The binder covers a surface of dynein light chain made mostly of β-strands, bordered by loops and part of a helix. Such a surface offers backbone groups for hydrogen bonding, along with a mix of aromatic, aliphatic and charged side chains.

Target sequence: MSVSSTPMADNNKPVIKNVDMTEEMQQEAVEVARIALEKYPIEKDIAAYIKREFDKKHGSTWHCIVGRNFGSYVTHETKHFIYFYLGQMAVLLFKSG

Starting design, a minibinder of 82 residues: QRRRPIIIVVAYLPLEDVASPREAFEESGSVTEIDGNTLIALARAADPRDRSDATVLADLSEEDRRRFERRVERAKARVAAQ

Predicted starting complex, target first:
């Protein structure tokens, strides 16, 4: 094993801060976020990718914020809200319509 | 089915550390800006009984948290007056 406890290993393990979402959908949100982080360097593009994937798979309308140093107050549909860290990046994903 | 507005208030604090809040929500629908640091995006919800409110405070100092909370209260008051 060439990789010990590195920041990259921590990037694969989400830290769920707040959630109202089925476990299956939570796993999907984390996986889509992992893909987005590999594809895009800019937070807004990462968020746009996650939102679009969720709109396609689960119907509109989803909202996603990716980054650091933000505050958000949102009204979301029940069972359709997750806030988690993947690595040092905060991800907020919720459905509002 | 008649729907009520969903209040989404996003504030990026401090302003110099983030892109414009508008970019975070341009694909989501209607966007109304209250001031340079606060963005309200309103969408209709199908059923108000199926909604919850949530607050996310990502890496904010206590001062920035207080600023954010004041902005949320202003946004709520503005929406309530509609």
């Amino acid at each position: 094993m060439s990789v010990s406890s590195t920041p990259m290993a921590d990037n694969n393990k989400p830290v769920i801060k707040n959630v109202d979402m089925t476990e299956e959908m939570q796993q999907e949100a984390v996986e889509v976020a992992r893909i987005a982080l590999e594809k895009y360097p800019i937070e807004k593009d990462i968020a746009a990718y996650i939102k679009r994937e969720f709109d396609k798979k689960h119907g509109s309308t989803w909202h996603c914020i990716v980054g650091r140093n933000f505050g958000s107050y949102v009204t979301h549909e029940t069972k359709h809200f997750i806030y988690f860290y993947l690595g040092q990046m905060a991800v907020l994903l919720f459905k509002s319509g | 089915q008649r729907r009520r507005p969903i209040i989404i208030v996003v504030a990026y604090l401090p302003l110099e550390d983030v892109a414009s809040p508008r970019e975070a929500f341009e694909e989501s629908g209607s966007v109304t800006e209250i001031d340079g640091n606060t963005l309200i995006a309103l969408a209709r919800a199908a059923d108000p009984r199926d909604r919850s409110d949530a607050t996310v405070l990502a890496d904010l100092s206590e001062e920035d948290r207080r600023r954010f909370e004041r902005r949320v209260e202003r946004a709520k008051a503005r929406v309530a007056a509609q």

Every structure and outcome here reflects a computed view of the interface, and none comes from the lab. Each design makes one or two swaps in the running best, which is initially the starting binder.

## Design 1: V72G

Val72 sits in the binder's second helix. Its contacts are unknown, since the starting design cannot be placed reliably on the target. What V72G is predicted to do to binding is weaken it. The variant's placement is also uncertain, though glycine may destabilize the helix.

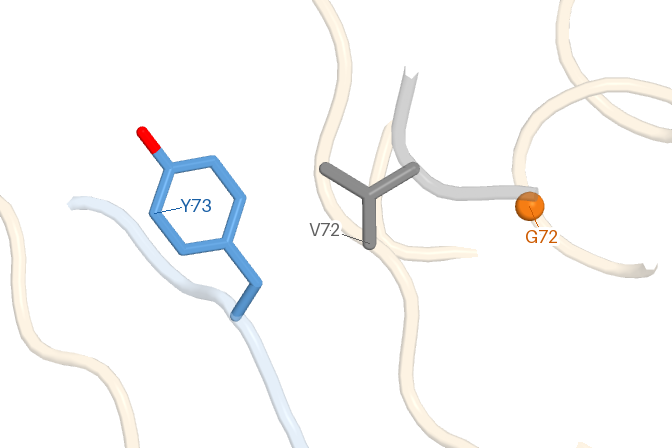
V72G near target Tyr73, with the old side chain in gray, the new in orange and target residues in blue. Throughout, dashed lines are the polar contacts of just the one model drawn; the text follows the consensus of the predictions, so the two can differ.

## Design 2: D53M and V56F

Binder Asp53 and Val56 lie in strand 4, with no partners we can yet assign. Following D53M and V56F, this binder is expected to bind more weakly. It still has no dependable pose, so contacts cannot explain the loss.

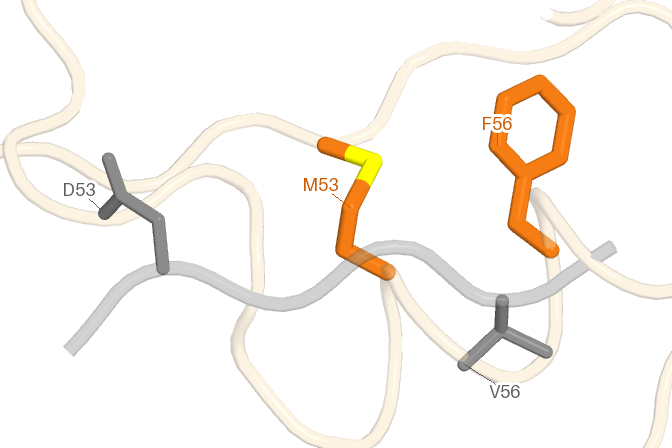
V56F and D53M, with the old binder laid onto the new pose and no target residue close enough to draw.

## Design 3: E27Q and L60Y

Glu27 is in the binder's first helix and Leu60 in a loop, both with unknown contacts. If the binder is given E27Q and L60Y, it is predicted to bind about as well as before. Its placement remains unresolved, and neither swap is kept.

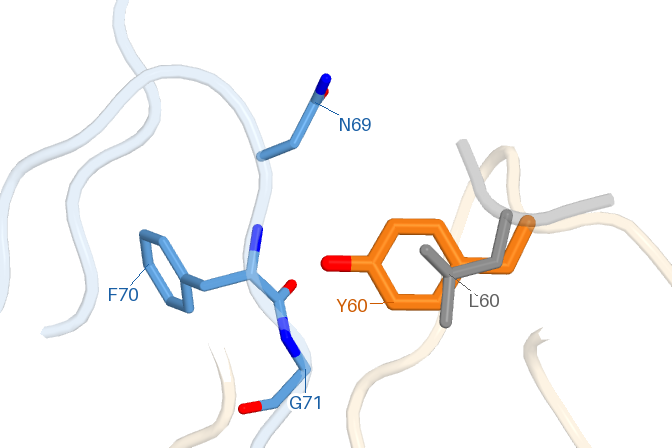
L60Y near target Asn69, Phe70 and Gly71, with the old binder laid onto the new pose.

## Design 4: I8L and D59N

Binder Ile8 belongs to strand 1 and Asp59 to a loop, again without assignable partners. Following I8L and D59N, the target is predicted to be bound better than by the running best. Both swaps carry forward.

A pose now emerges: Leu8 grazes target Tyr73, and Asn59 makes a backbone hydrogen bond to target Asn69. Either the altered branching or the lost negative charge could be responsible.

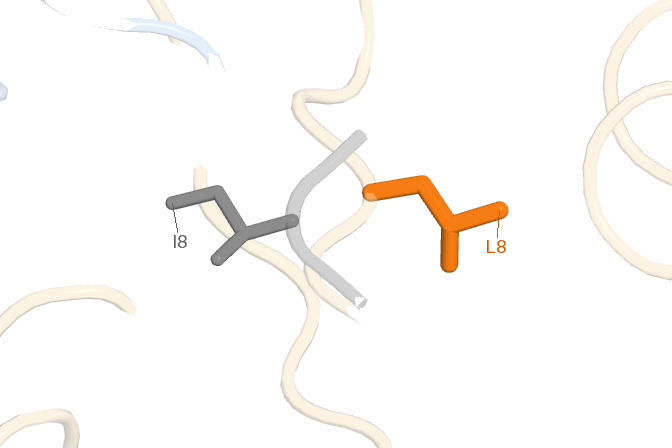
I8L, with the old binder laid onto the new pose and no target residue within drawing range.

## Design 5: P14Q and D53V

Pro14, in a binder loop, rests against target Asn69. Binder Asp53 hydrogen-bonds to target Tyr73 and Thr75 and lies against the tyrosine. For the P14Q and D53V variant, we'd expect binding to be far weaker than the running best's.

The pose becomes uncertain. Valine, like methionine earlier, cannot make aspartate's side-chain hydrogen bonds, although losing proline's rigidity may also matter.

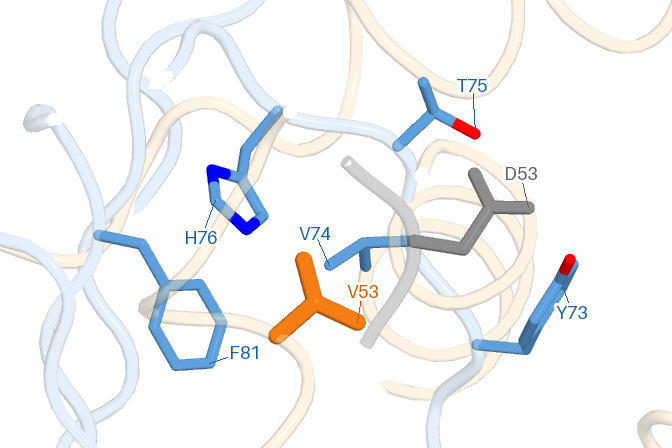
D53V laid onto the earlier pose, near target Tyr73, Thr75 and His76.

## Design 6: A19Y and S30Y

Ala19, in the binder's first helix, touches target Lys44, while binder loop residue Ser30 has no lasting partner. What A19Y and S30Y do to predicted binding is strengthen it, and both join the running best.

Tyr19 still meets Lys44. Tyr30 lies against target His63 and hydrogen-bonds to it and to target Ser96. These added contacts point to Tyr30, but a paired swap cannot settle the credit.

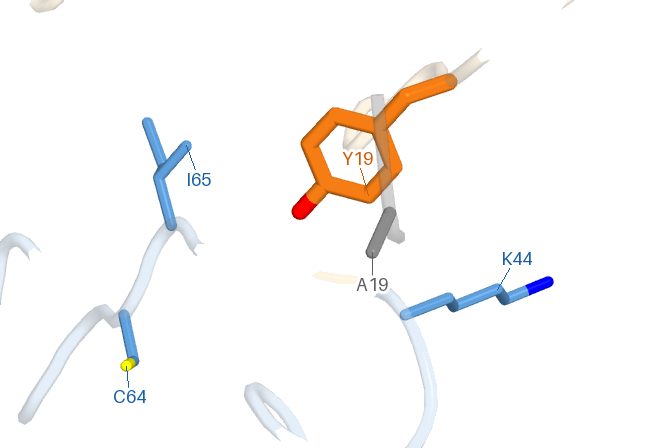
A19Y near target Lys44, Cys64 and Ile65, with the old binder laid onto the new pose.

## Design 7: Y30T

This swap changes only binder Tyr30, the partner of target His63 and Ser96. Following Y30T, the binder is predicted to bind more weakly.

Thr30 holds no consistent contact, and binder Leu8 loses its packing against target Tyr73. Threonine and serine both carry a hydroxyl, so tyrosine's advantage probably lies in its reach and its ring.

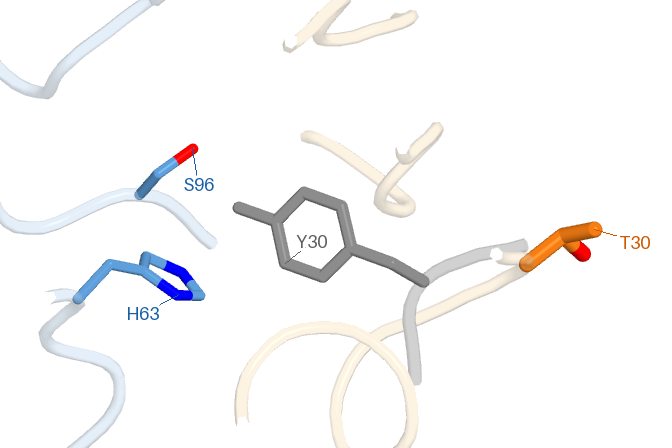
Y30T beside target His63 and Ser96.

## Design 8: L8F

In the running best, Leu8 sits against target Tyr73 and pairs its backbone with target Thr75. Given L8F, the binder is expected to bind the target worse.

Phe8 meets target Val74 and Phe94 instead. The larger ring may fit only by disturbing the strand pairing that leucine allows.

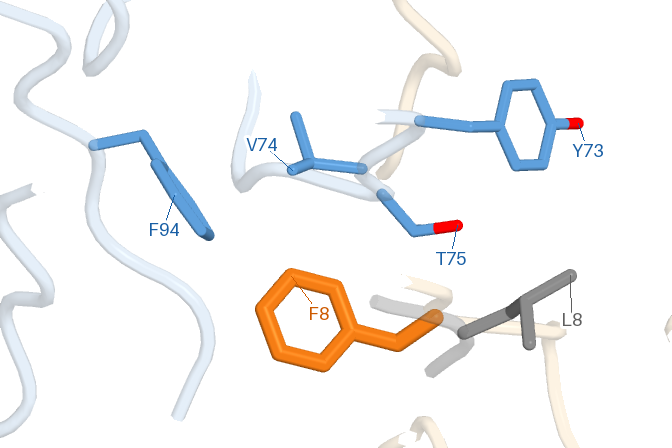
L8F among target Tyr73, Val74, Thr75 and Phe94.

## Design 9: F68V

Phe68, in the binder's second helix, covers target Gly71, Ser72 and Tyr73. Following F68V, the target is predicted to be bound far worse than by the running best.

Val68 reaches only Gly71. A broad ring can lie along a strand, and valine appears too small to replace it.

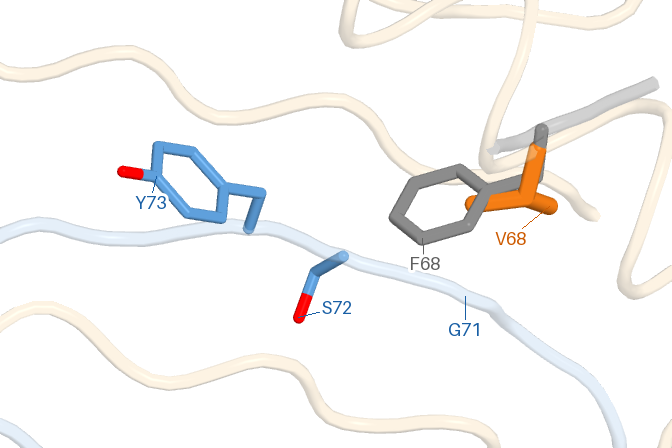
F68V over target Gly71, Ser72 and Tyr73.

## Design 10: L13F and L60R

Binder loop residues Leu13 and Leu60 both press against target Phe70. For the L13F and L60R variant, we'd expect much weaker binding than the running best's.

Phe13 keeps that contact and adds target Ile65, but Arg60 only skims target Asn69, Phe70 and Gly71. Trading hydrophobic packing for a charge is a plausible cost, though crowding by Phe13 is also possible.

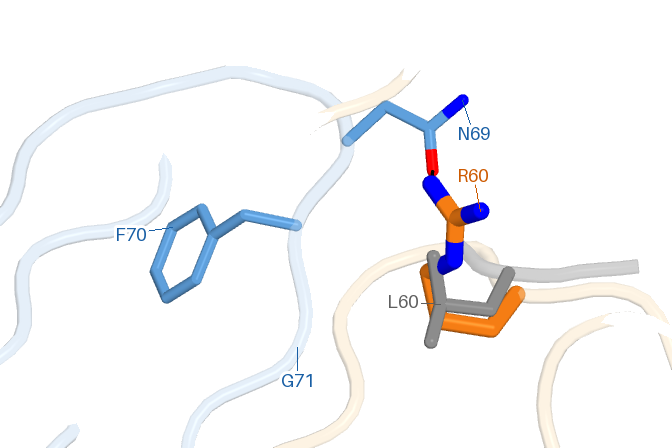
L60R beside target Asn69, Phe70 and Gly71.

## Design 11: S52P

Ser52, in binder strand 4, lies against target His76, their backbones hydrogen-bonded. What S52P does to modelled binding is weaken it sharply.

No reliable pose remains. Proline lacks an amide hydrogen and constrains the backbone, so it probably breaks the strand pairing.

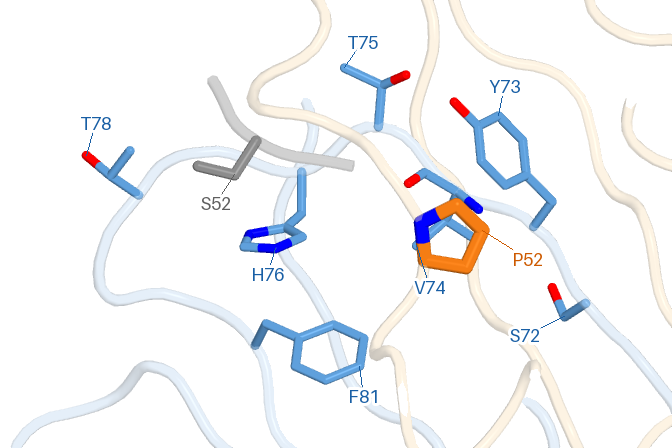
S52P laid onto the earlier pose, near target Thr75, His76 and Thr78.

## Design 12: D50A

Asp50, in the binder loop before strand 4, hydrogen-bonds through its backbone to target Thr78. Following D50A, this binder is predicted to bind far more weakly.

Ala50 loses Thr78 and merely brushes target His76. Alanine has the same backbone groups, so aspartate may serve to hold the loop in a shape that presents them.

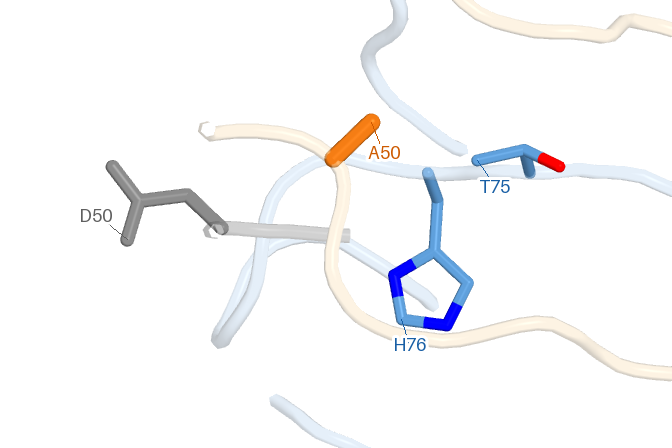
D50A near target Thr75 and His76, with the old binder laid onto the new pose.

## Design 13: F25N and A58Q

Phe25, in binder helix 1, contacts target His63. Ala58, in binder strand 4, touches target Phe70 and pairs with its backbone. If the binder is given F25N and A58Q, we expect it to bind much worse.

Gln58 keeps the Phe70 contacts, packs against target Arg68, Tyr85 and Ala90, and hydrogen-bonds to target Tyr83, Tyr85 and the Arg68 backbone. However, Asn25 has no stable partner, and binder Ile7 and Leu8 lose their packing against target Ser96 and Tyr73, respectively. Local gains seem to be outweighed by losses elsewhere, and either swap could cause the decline.

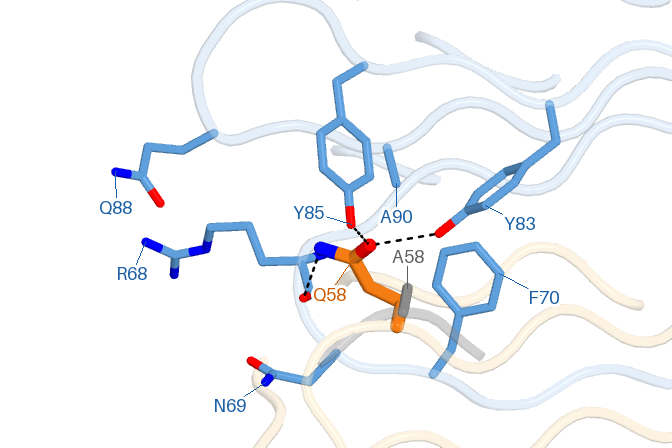
A58Q among target Arg68, Phe70, Tyr83, Tyr85 and Ala90.

## Design 14: R51L

Arg51, in binder strand 4, lies along target Thr75 and His76 and forms a salt bridge with target Glu77. Following R51L, the target is expected to be bound far worse than by the running best.

The variant cannot be placed with confidence. Leucine offers hydrocarbon but no charge, which suggests that arginine's charged tip matters here.

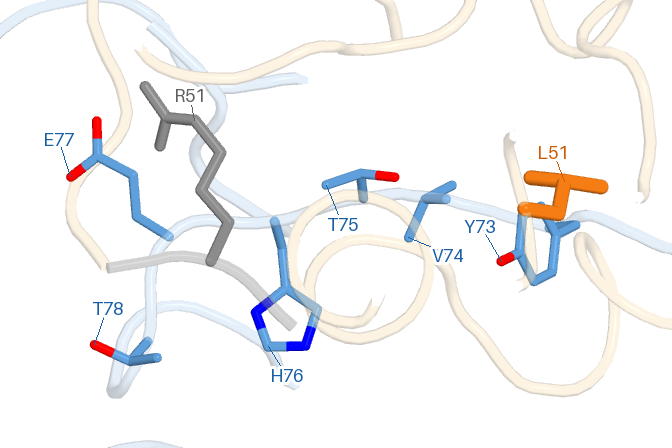
R51L laid onto the earlier pose, near target Thr75, His76 and Glu77.

## Design 15: A58G and K76L

Binder Ala58 pairs with and touches target Phe70, while Lys76, in binder helix 2, leans on target Tyr73. For the A58G and K76L variant, we'd expect binding to be far weaker than the running best's.

Leu76 still touches Tyr73, and Gly58 keeps the backbone bond but loses the packing. Binder Val56 also loses target Phe70 and Leu92, and binder Asn59 loses a hydrogen bond to the backbone of target Arg68. Glycine may loosen the strand, though its effect is not isolated.

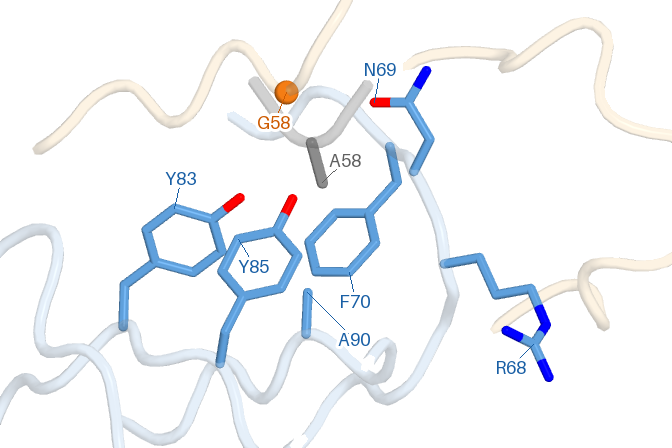
A58G near target Arg68, Asn69, Phe70 and Tyr83.

## Design 16: V56H and A58L

Binder Val56 nestles among target Phe70, Tyr83 and Leu92 and pairs with the backbone of target Ser72. Binder Ala58 also rests on Phe70. What V56H and A58L do to predicted binding is weaken it greatly.

No trustworthy pose results. Both side chains grow, and histidine brings polarity into a hydrophobic patch, so a poor fit is likely.

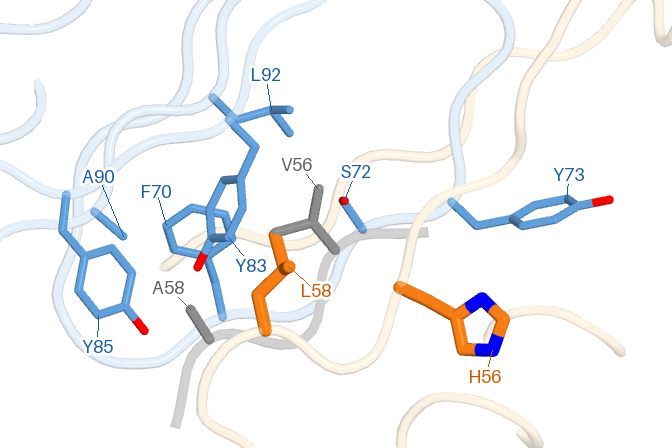
A58L and V56H near target Phe70, Ser72, Tyr83 and Leu92.

## Design 17: P21Y

Pro21, in the binder's first helix, makes no persistent contact with the target. Following P21Y, this binder is predicted to bind far more strongly, and the swap is kept.

Tyr21 packs against target Ala47 and Ile65 and hydrogen-bonds to the backbone of target Val66. Binder Leu8 and Leu57 gain backbone hydrogen bonds to target Thr75 and Tyr83, respectively. The ring probably fills unused hydrophobic surface while its hydroxyl anchors it, and removing proline may also help the helix.

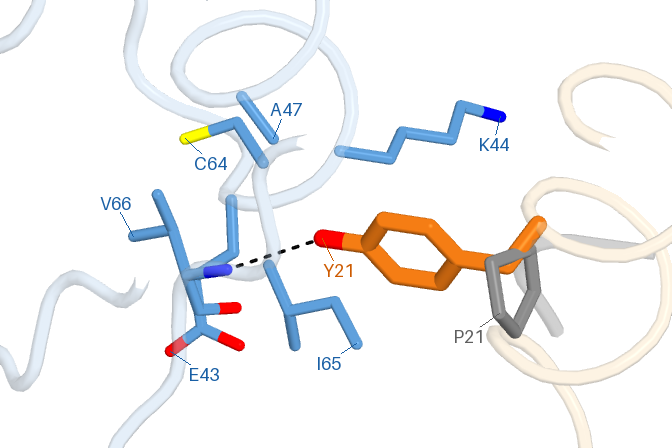
P21Y among target Ala47, Ile65 and Val66.

## What this target wants from a binder

The best design overall is design 17, which carries I8L, A19Y, P21Y, S30Y and D59N. It has a confidently modelled interface and is predicted to bind far better than the start.

Final sequence: QRRRPIILVVAYLPLEDVYSYREAFEESGYVTEIDGNTLIALARAADPRDRSDATVLANLSEEDRRRFERRVERAKARVAAQ

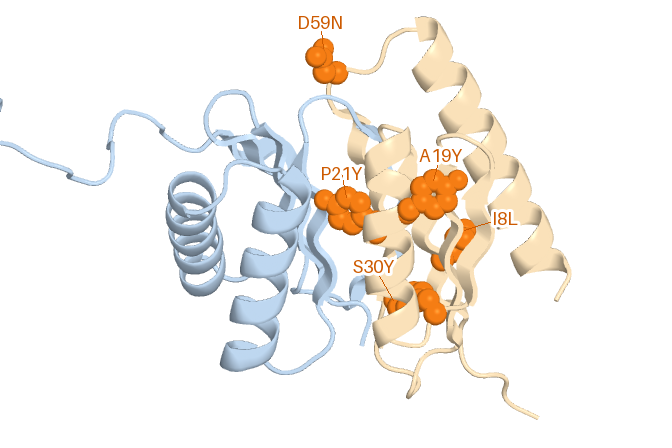
The final complex, with the target in pale blue, the binder in pale orange and side chains that differ from the start as orange spheres.

The predictions favor a binder that pairs its backbone along the target from Phe70 to Thr78, using binder positions 8, 10 and 12 in one stretch and 50, 52, 54, 56 and 58 in another. Modest nonpolar side chains suit binder positions 8, 56 and 58: leucine, valine and alanine, respectively. Toward the polar end, they favor aspartate at 50, arginine at 51 near target Glu77, and probably aspartate at 53 for hydrogen bonds to target Tyr73 and Thr75.

Around these strands, the predictions favor aromatic rings on the binder: Tyr21 against target Ala47 and Ile65, Tyr30 at target His63 and Ser96, and Phe68 across target Gly71 to Tyr73. Binder Phe25, Leu13 and Leu60 also seem worth keeping, though their evidence, like that for positions 53, 56 and 58, comes only from paired swaps.

They disfavor proline within the pairing strand, glycine in helix 2, extra bulk at the snug strand positions, and short replacements for the interface rings. New contacts appear most useful when they leave the existing pairing and packing intact.